The target is a Cgi-121 family protein from Anaeramoeba flamelloides, or possibly one domain of it.

Target sequence: MTHEICDWNETKNESSKITIKFFSKINNAENIFSLVKKGEIEKCFINPETIISEEHLLMATIRARRNQKNNSMKTRTIESEILWCLSPYKGVGMAFKHFGLQENFTEAIVLSFEEQPDFSVIQGEELAFNDSILQKHSNVDKIKDIYQISEDEIQLTSLKESVIMKMSVNNLRL

The starting design is a 76-residue helical minibinder: MRRSRLRFRVAYKKVVKSSAAAIIFFLAADFVEEGRMEKAREIIKELGLSPEEEERYIRLLELFREAVEEVRRRRR

Backbone model:
Amino acid sequence: MTHEICDWNETKNESSKITIKFFSKINNAENIFSLVKKGEIEKCFINPETIISEEHLLMATIRARRNQKNNSMKTRTIESEILWCLSPYKGVGMAFKHFGLQENFTEAIVLSFEEQPDFSVIQGEELAFNDSILQKHSNVDKIKDIYQISEDEIQLTSLKESVIMKMSVNNLRL
Amino acid sequence: MRRSRLRFRVAYKKVVKSSAAAIIFFLAADFVEEGRMEKAREIIKELGLSPEEEERYIRLLELFREAVEEVRRRRR
């Protein structure tokens, strides 16, 4: 699935093309880990257990792209910056640990800014990337723990609104 | 000393009641953190909200700015 995202800046709006795929039954996690660690794969791998909706991931991606264009990224690459922007944690290590590839993972959301991305290195079955499918694969208890969202808060708004709030104020991570 | 962050969090829960509102605040918050409060206000004003709702979001942005400034002073 291909998306266009807009960047907000003073002089002009500039859109970026992104491609997002969702894979299950991945059987070559070790190879993928190796390529990611070596910096040989220009794709962001996201833990689906931590993503509740398309908007959740897209908002973090928009902020990461803006940080890149403003030369204000916390991390070295746009791919790692997306994980940072998802994260409520104080340090980048915790962001990668929770939102990035998990040990022995079999599922991953894969995001690319490449013009013609090649996903053939990922040996698995493609799922639809939409809210219905994402909700079947997310772990609500883990998400509430990561973002420290109480049941009382969810009763007043929603889980998605609470997660977006936590991302919007990530600089207050004390 | 932590009053600004608490006041912001309380106000956020009272003001932001939809996914659309949460997304717009998320986008405006970036400009507040950059010190560009006027740009953040422009984003809110483009929503076409009632004057009462618009004022609530602008006040929320002001509370957020105060919270950001408080955090940054403590880290200096």

The site is mostly helical, taking in target residues E55 to N70 and E153 to L174, with loop residues around W8 at its edge. All structures and binding outcomes here are computed predictions, with no experimental measurements behind them.

## R9Y

The R9Y mutant, modelled with the target, seems to bind no differently from the starting design. R9, in binder helix 1, only grazes target M165. Tyrosine packs on target V169 instead, to no evident benefit.

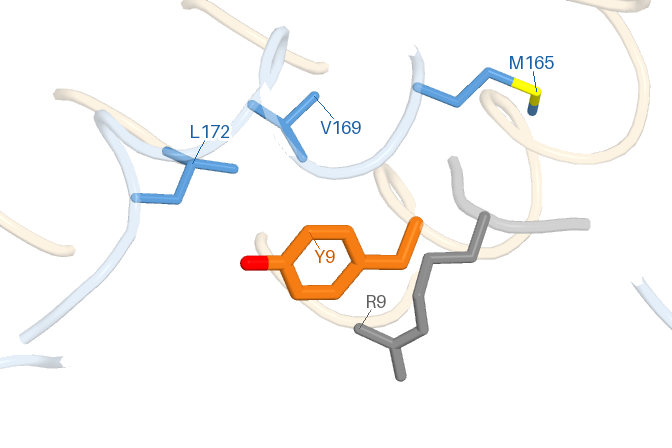
R9Y beside target M165, V169 and L172, with the old side chain gray, the new one orange and target residues blue. Dashes in these pictures mark polar contacts in a single prediction; the description keeps to bonds found in a majority of the models.

## L27K

For L27K, predicted binding is lower. L27, in helix 2, rests on target W8 and M59, and the mutant has no reliable placement. A charge probably suits these nonpolar neighbours poorly.

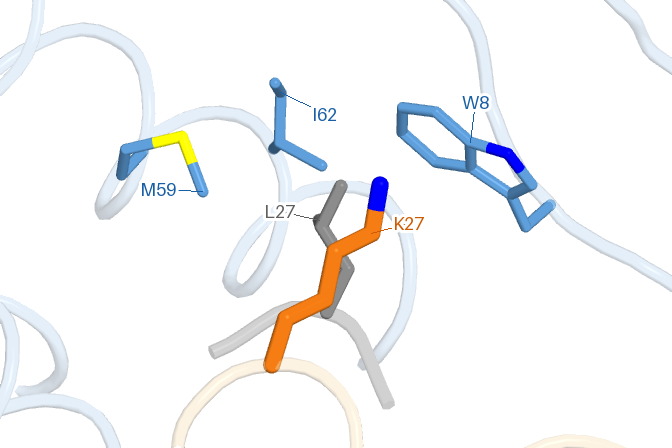
L27K, overlaid on the earlier design's pose, with target W8, M59 and I62.

## F26N

The complex bearing F26N is likely looser than with the working design. F26, in helix 2, lies against target M59, R63, I164, M167 and S168. The mutant cannot be docked with confidence, presumably because small, polar asparagine leaves this largely hydrophobic pocket unfilled.

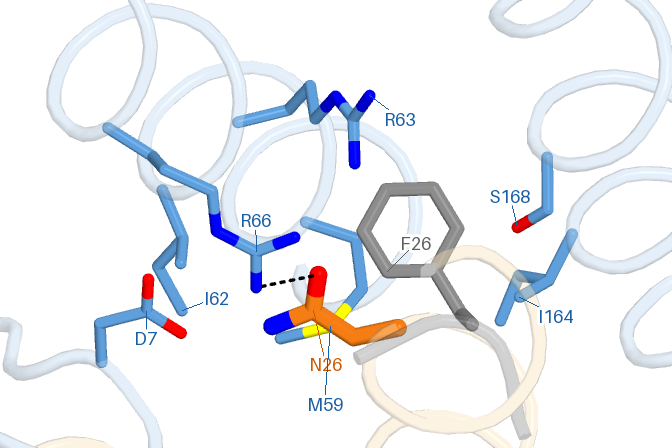
F26N with target residues including M59, R63, I164 and S168.

## K17L

The K17L change is predicted to leave affinity about the same. In the loop after helix 1, lysine brushes target L156 and E161, whereas leucine packs on target M165. Losses elsewhere, including binder R36's salt bridge to target E10, may offset this.

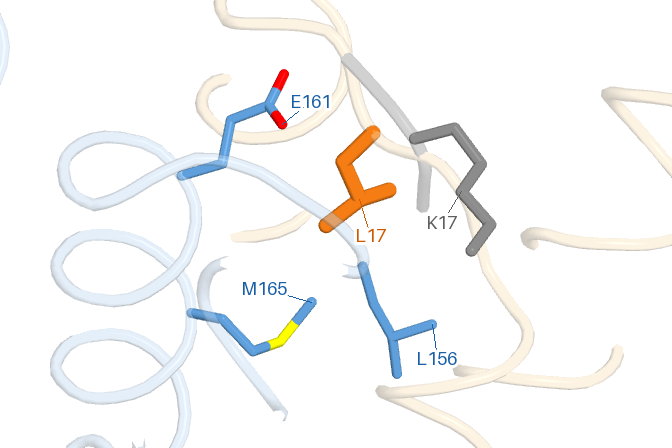
K17L with target L156, E161 and M165.

## A22G

Introduced into this binder, A22G impairs predicted binding. A22, in helix 2, sits against target E161 and I164, and the mutant's position is uncertain. Glycine removes the packing methyl group and may also loosen the helix.

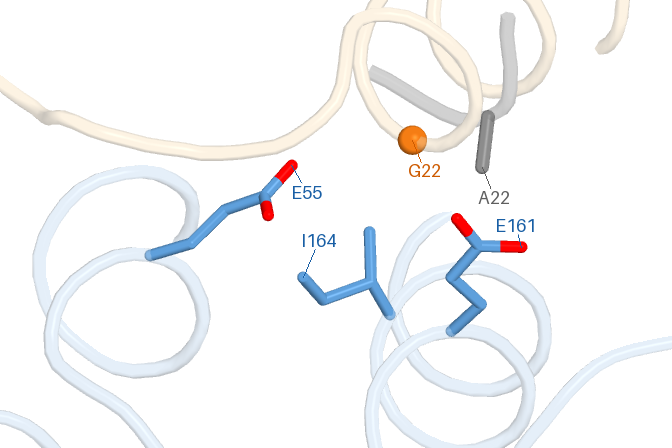
A22G with target E55, E161 and I164.

## R36H and V71Y

The R36H/V71Y mutant is seemingly a weaker binder in the model, with no dependable pose. Histidine is unlikely to keep loop residue R36's salt bridge to target E10, and tyrosine may crowd target L172, where helix 4's V71 packs. Either change could be responsible.

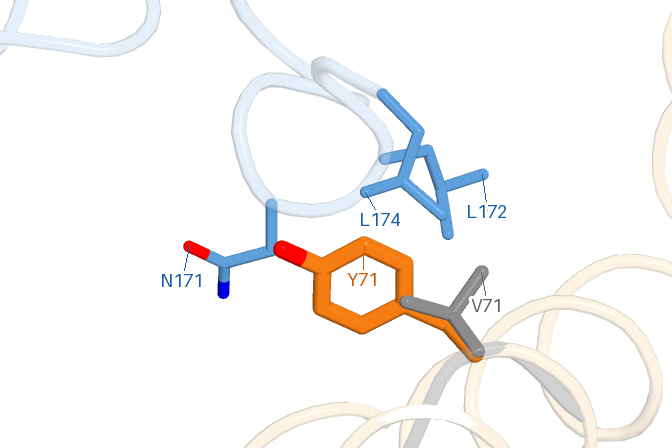
V71Y, overlaid on the earlier design's pose, with target N171, L172 and L174.

## R9E

For R9E, predicted binding is much higher, and this mutant becomes the working design. Glutamate packs on target M165, which arginine hardly reached, and binder R5 adds contact with target V169. Packing alone seems too little to explain the gain. Since neutral tyrosine made no difference here, a negative charge near target K166 is a plausible cause.

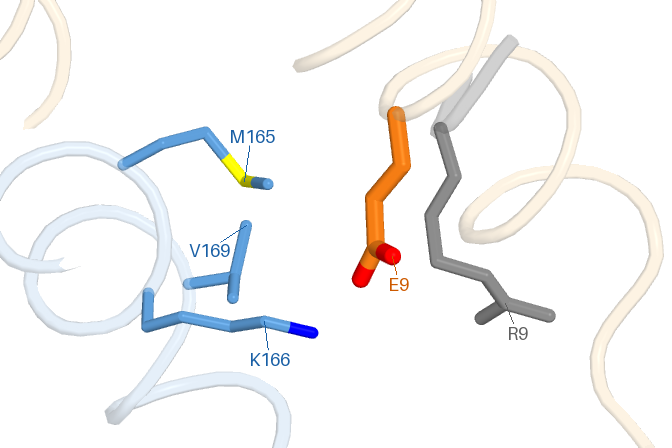
R9E with target M165, K166 and V169.

## R2K and F26N

The complex bearing R2K and F26N is likely far looser than with the working design, and no trustworthy pose emerges. R2, near the binder's N terminus, has no lasting target contact. Losing the F26 ring is the likelier cause, since F26N alone already lowered predicted binding.

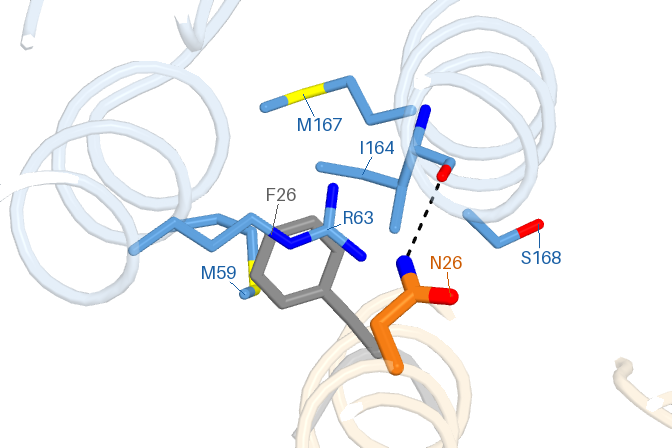
F26N with target M59, R63, I164, M167 and S168.

## R5L and Y12W

Together, R5L and Y12W boost predicted affinity, and both enter the working design. On helix 1, L5 keeps arginine's contact with target V169 but not L172. W12 covers target E161 as well as M165, where tyrosine packed. A broader ring and a nonpolar partner for valine are both plausible benefits, and their effects cannot be separated.

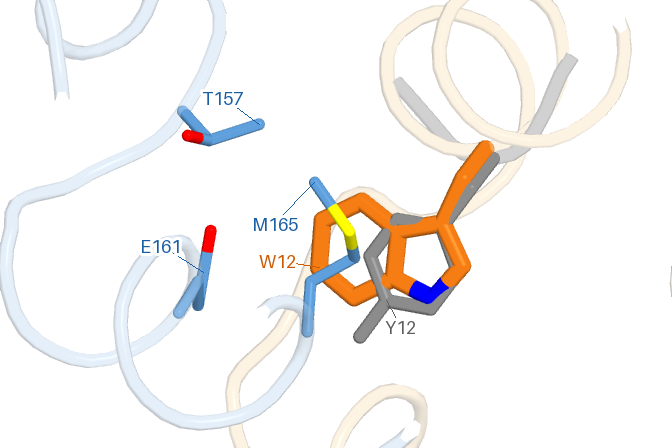
Y12W with target T157, E161 and M165.

## S19K and F31I

Introduced together into helix 2, S19K and F31I sharply impair predicted binding. K19 keeps serine's backbone hydrogen bond to target E161 and gains a salt bridge to target E55, but approaches the like-charged target K160. I31 still touches target W8 but loses phenylalanine's packing on target R66. Repulsion, lost packing or both may outweigh the new salt bridge.

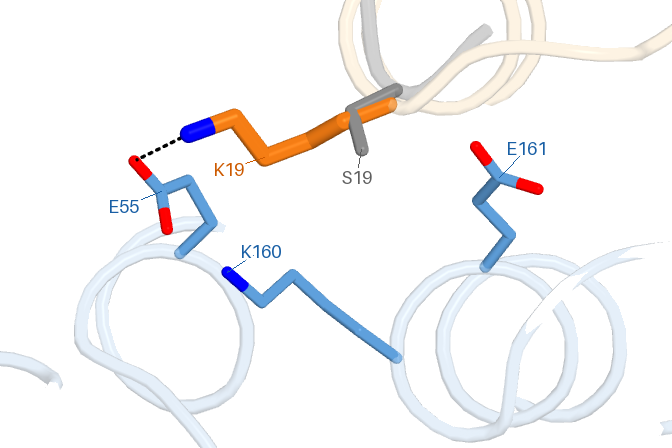
S19K with target E55, K160 and E161.

## K39R

The modelled K39R mutant appears to bind about as well as the working design. From helix 3, lysine skims target W8 and arginine skims target N9, so the swap keeps the charge at a position that is scarcely engaged.

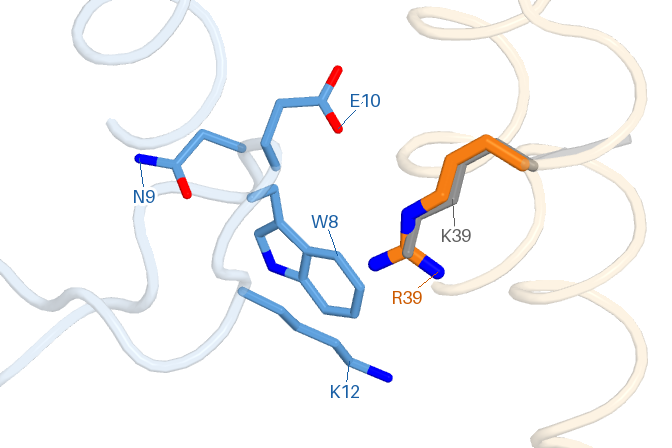
K39R with target W8, N9, E10 and K12.

## F26M

For F26M, predicted binding is much lower. Methionine retains contact with target M59, R63 and S168 but loses I164 and M167. Hydrophobicity alone seems insufficient: a slim, flexible chain does not span this pocket as a flat ring does.

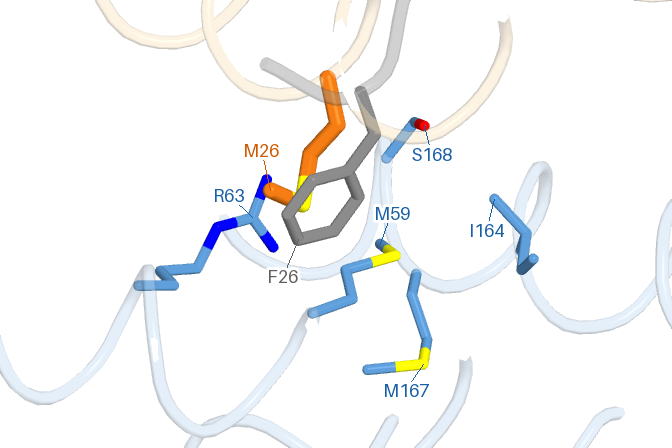
F26M with target M59, R63, I164, M167 and S168.

## K13H

The complex bearing K13H is likely tighter, and the change joins the working design. K13, in helix 1, forms a salt bridge with target E153 and packs on L156. Histidine trades the salt bridge for hydrogen bonds to target E153 and T157, and extends its packing to T157, S162 and M165. A compact polar ring seems to fit this partly polar niche more closely.

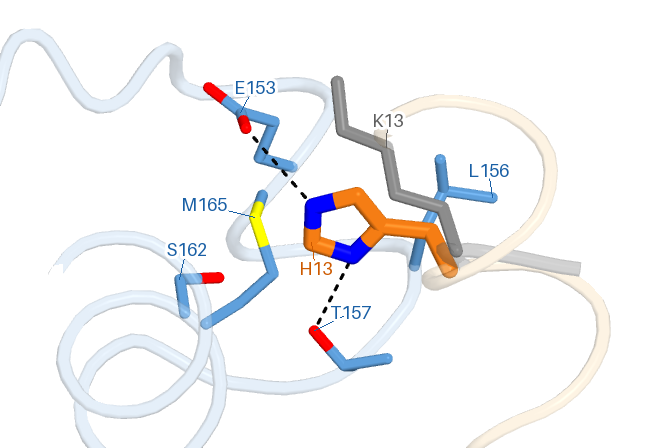
K13H with target E153, L156, T157, S162 and M165.

## F26Y

The F26Y change is predicted to preserve affinity, and the working design keeps phenylalanine. Tyrosine retains all the ring's contacts and adds hydrogen bonds to target R63 and the backbone of target M59. These may only repay the cost of taking the hydroxyl out of water.

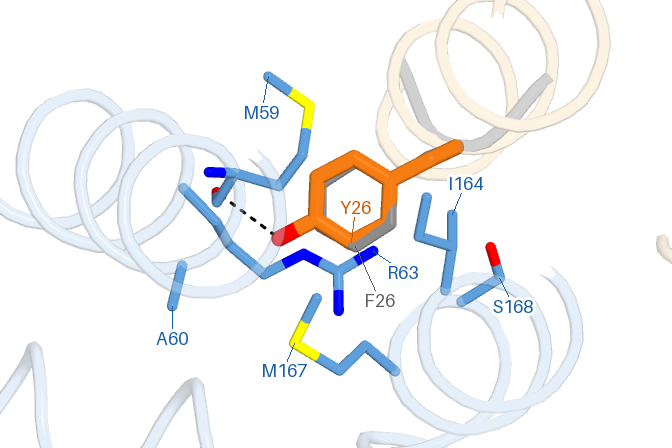
F26Y with target M59, A60, R63, I164, M167 and S168.

## H13R

Introduced into the working design, H13R impairs predicted binding. Arginine restores a salt bridge to target E153, but gives up histidine's hydrogen bond to T157 and its wider packing, and comes near the positive target K166. As with lysine, a long cation appears to be the poorer fit.

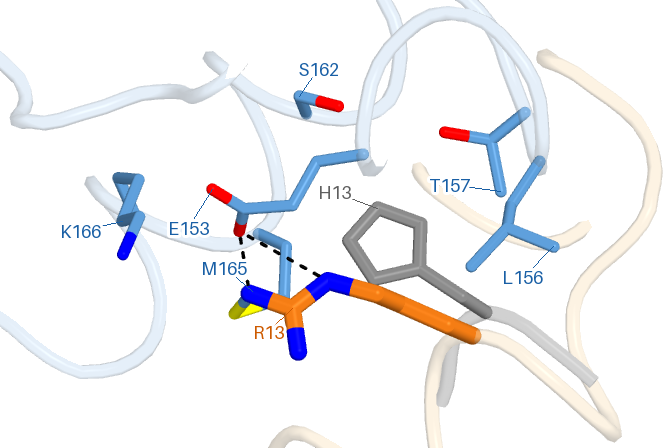
H13R with target E153, L156, T157, S162, M165 and K166.

## E46R

The E46R mutant is seemingly no different as a binder in the model. In helix 3, glutamate's salt bridge to target K12 gives way to arginine packing on target W8. These peripheral contacts may be of similar worth, or both minor.

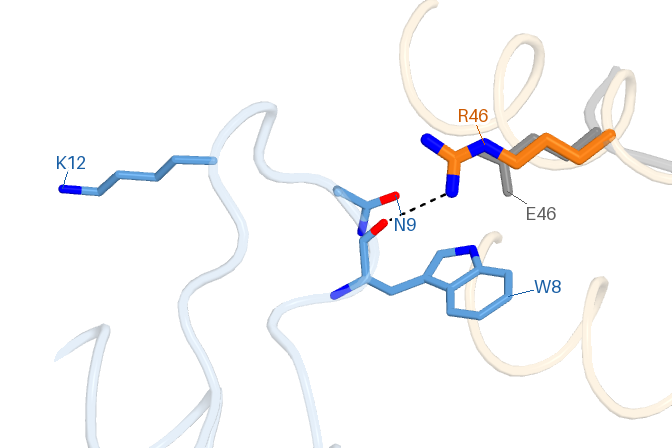
E46R with target W8, N9 and K12.

## S19G and D30E

For S19G with D30E, predicted binding is steady, and neither change is kept. G19 retains the backbone hydrogen bond to target E161 but loses the side-chain one. Further along helix 2, the longer E30 pairs with target R66 as well as R63, aspartate's partner. The effects may cancel, or both may be small.

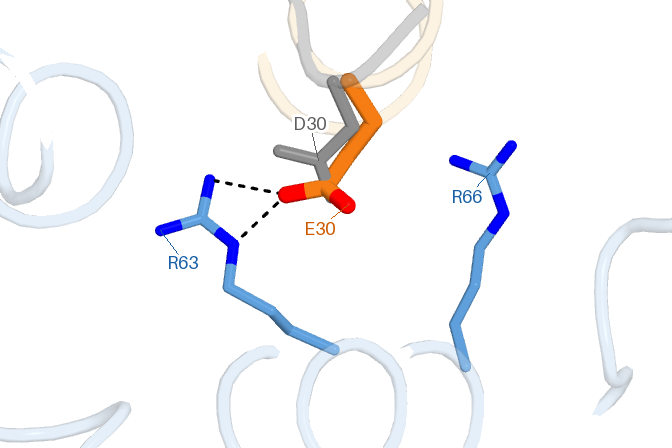
D30E with target R63 and R66.

## A22F

The complex bearing A22F is likely far looser than with the working design. Phenylalanine touches target E161 in addition to I164, but binder S19 loses its hydrogen bonds to E161 and binder F26 loses contact with target R63. The ring probably wedges helix 2 out of position.

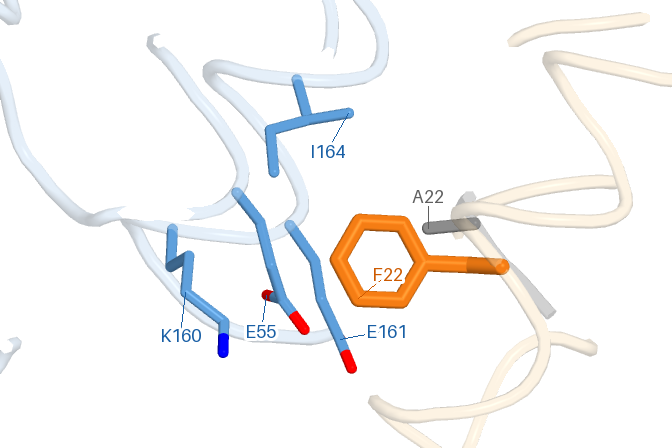
A22F with target E55, K160, E161 and I164.

## The resulting design

The best design overall carries R5L, R9E, Y12W and K13H, all in helix 1. It is predicted to bind far better than the start, with a confidently modelled interface in which binder E9 forms a salt bridge with target K166.

Final sequence: MRRSLLRFEVAWHKVVKSSAAAIIFFLAADFVEEGRMEKAREIIKELGLSPEEEERYIRLLELFREAVEEVRRRRR

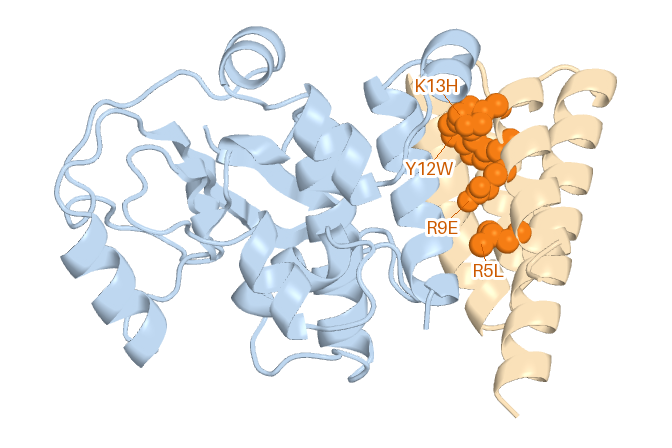
The whole final complex, with the target pale blue, the binder pale orange and side chains that differ from the start as orange spheres.

## What the target wants

On helix 2, the predictions favor an aromatic ring at binder position 26, phenylalanine or tyrosine, in the pocket lined by target M59, I164 and M167. Asparagine and methionine both fall short there. Position 22 suits alanine against target I164, with glycine apparently too small and phenylalanine too large. Position 27 does better with leucine than lysine beside target W8.

On helix 1, they favor glutamate at 9 near target K166, and histidine over lysine or arginine at 13, by target E153 and T157. Leucine at 5 and tryptophan at 12, against target V169 and M165, are supported only as a pair.

Binder D30 and E34 pair with target R63 and R66, and helix 4 covers target L172, though none of these contacts is tested alone. The swaps at binder positions 17, 39 and 46 make little predicted difference. The combinations S19K/F31I and R36H/V71Y are best avoided, and an added salt bridge or hydrogen bond does not by itself raise predicted affinity.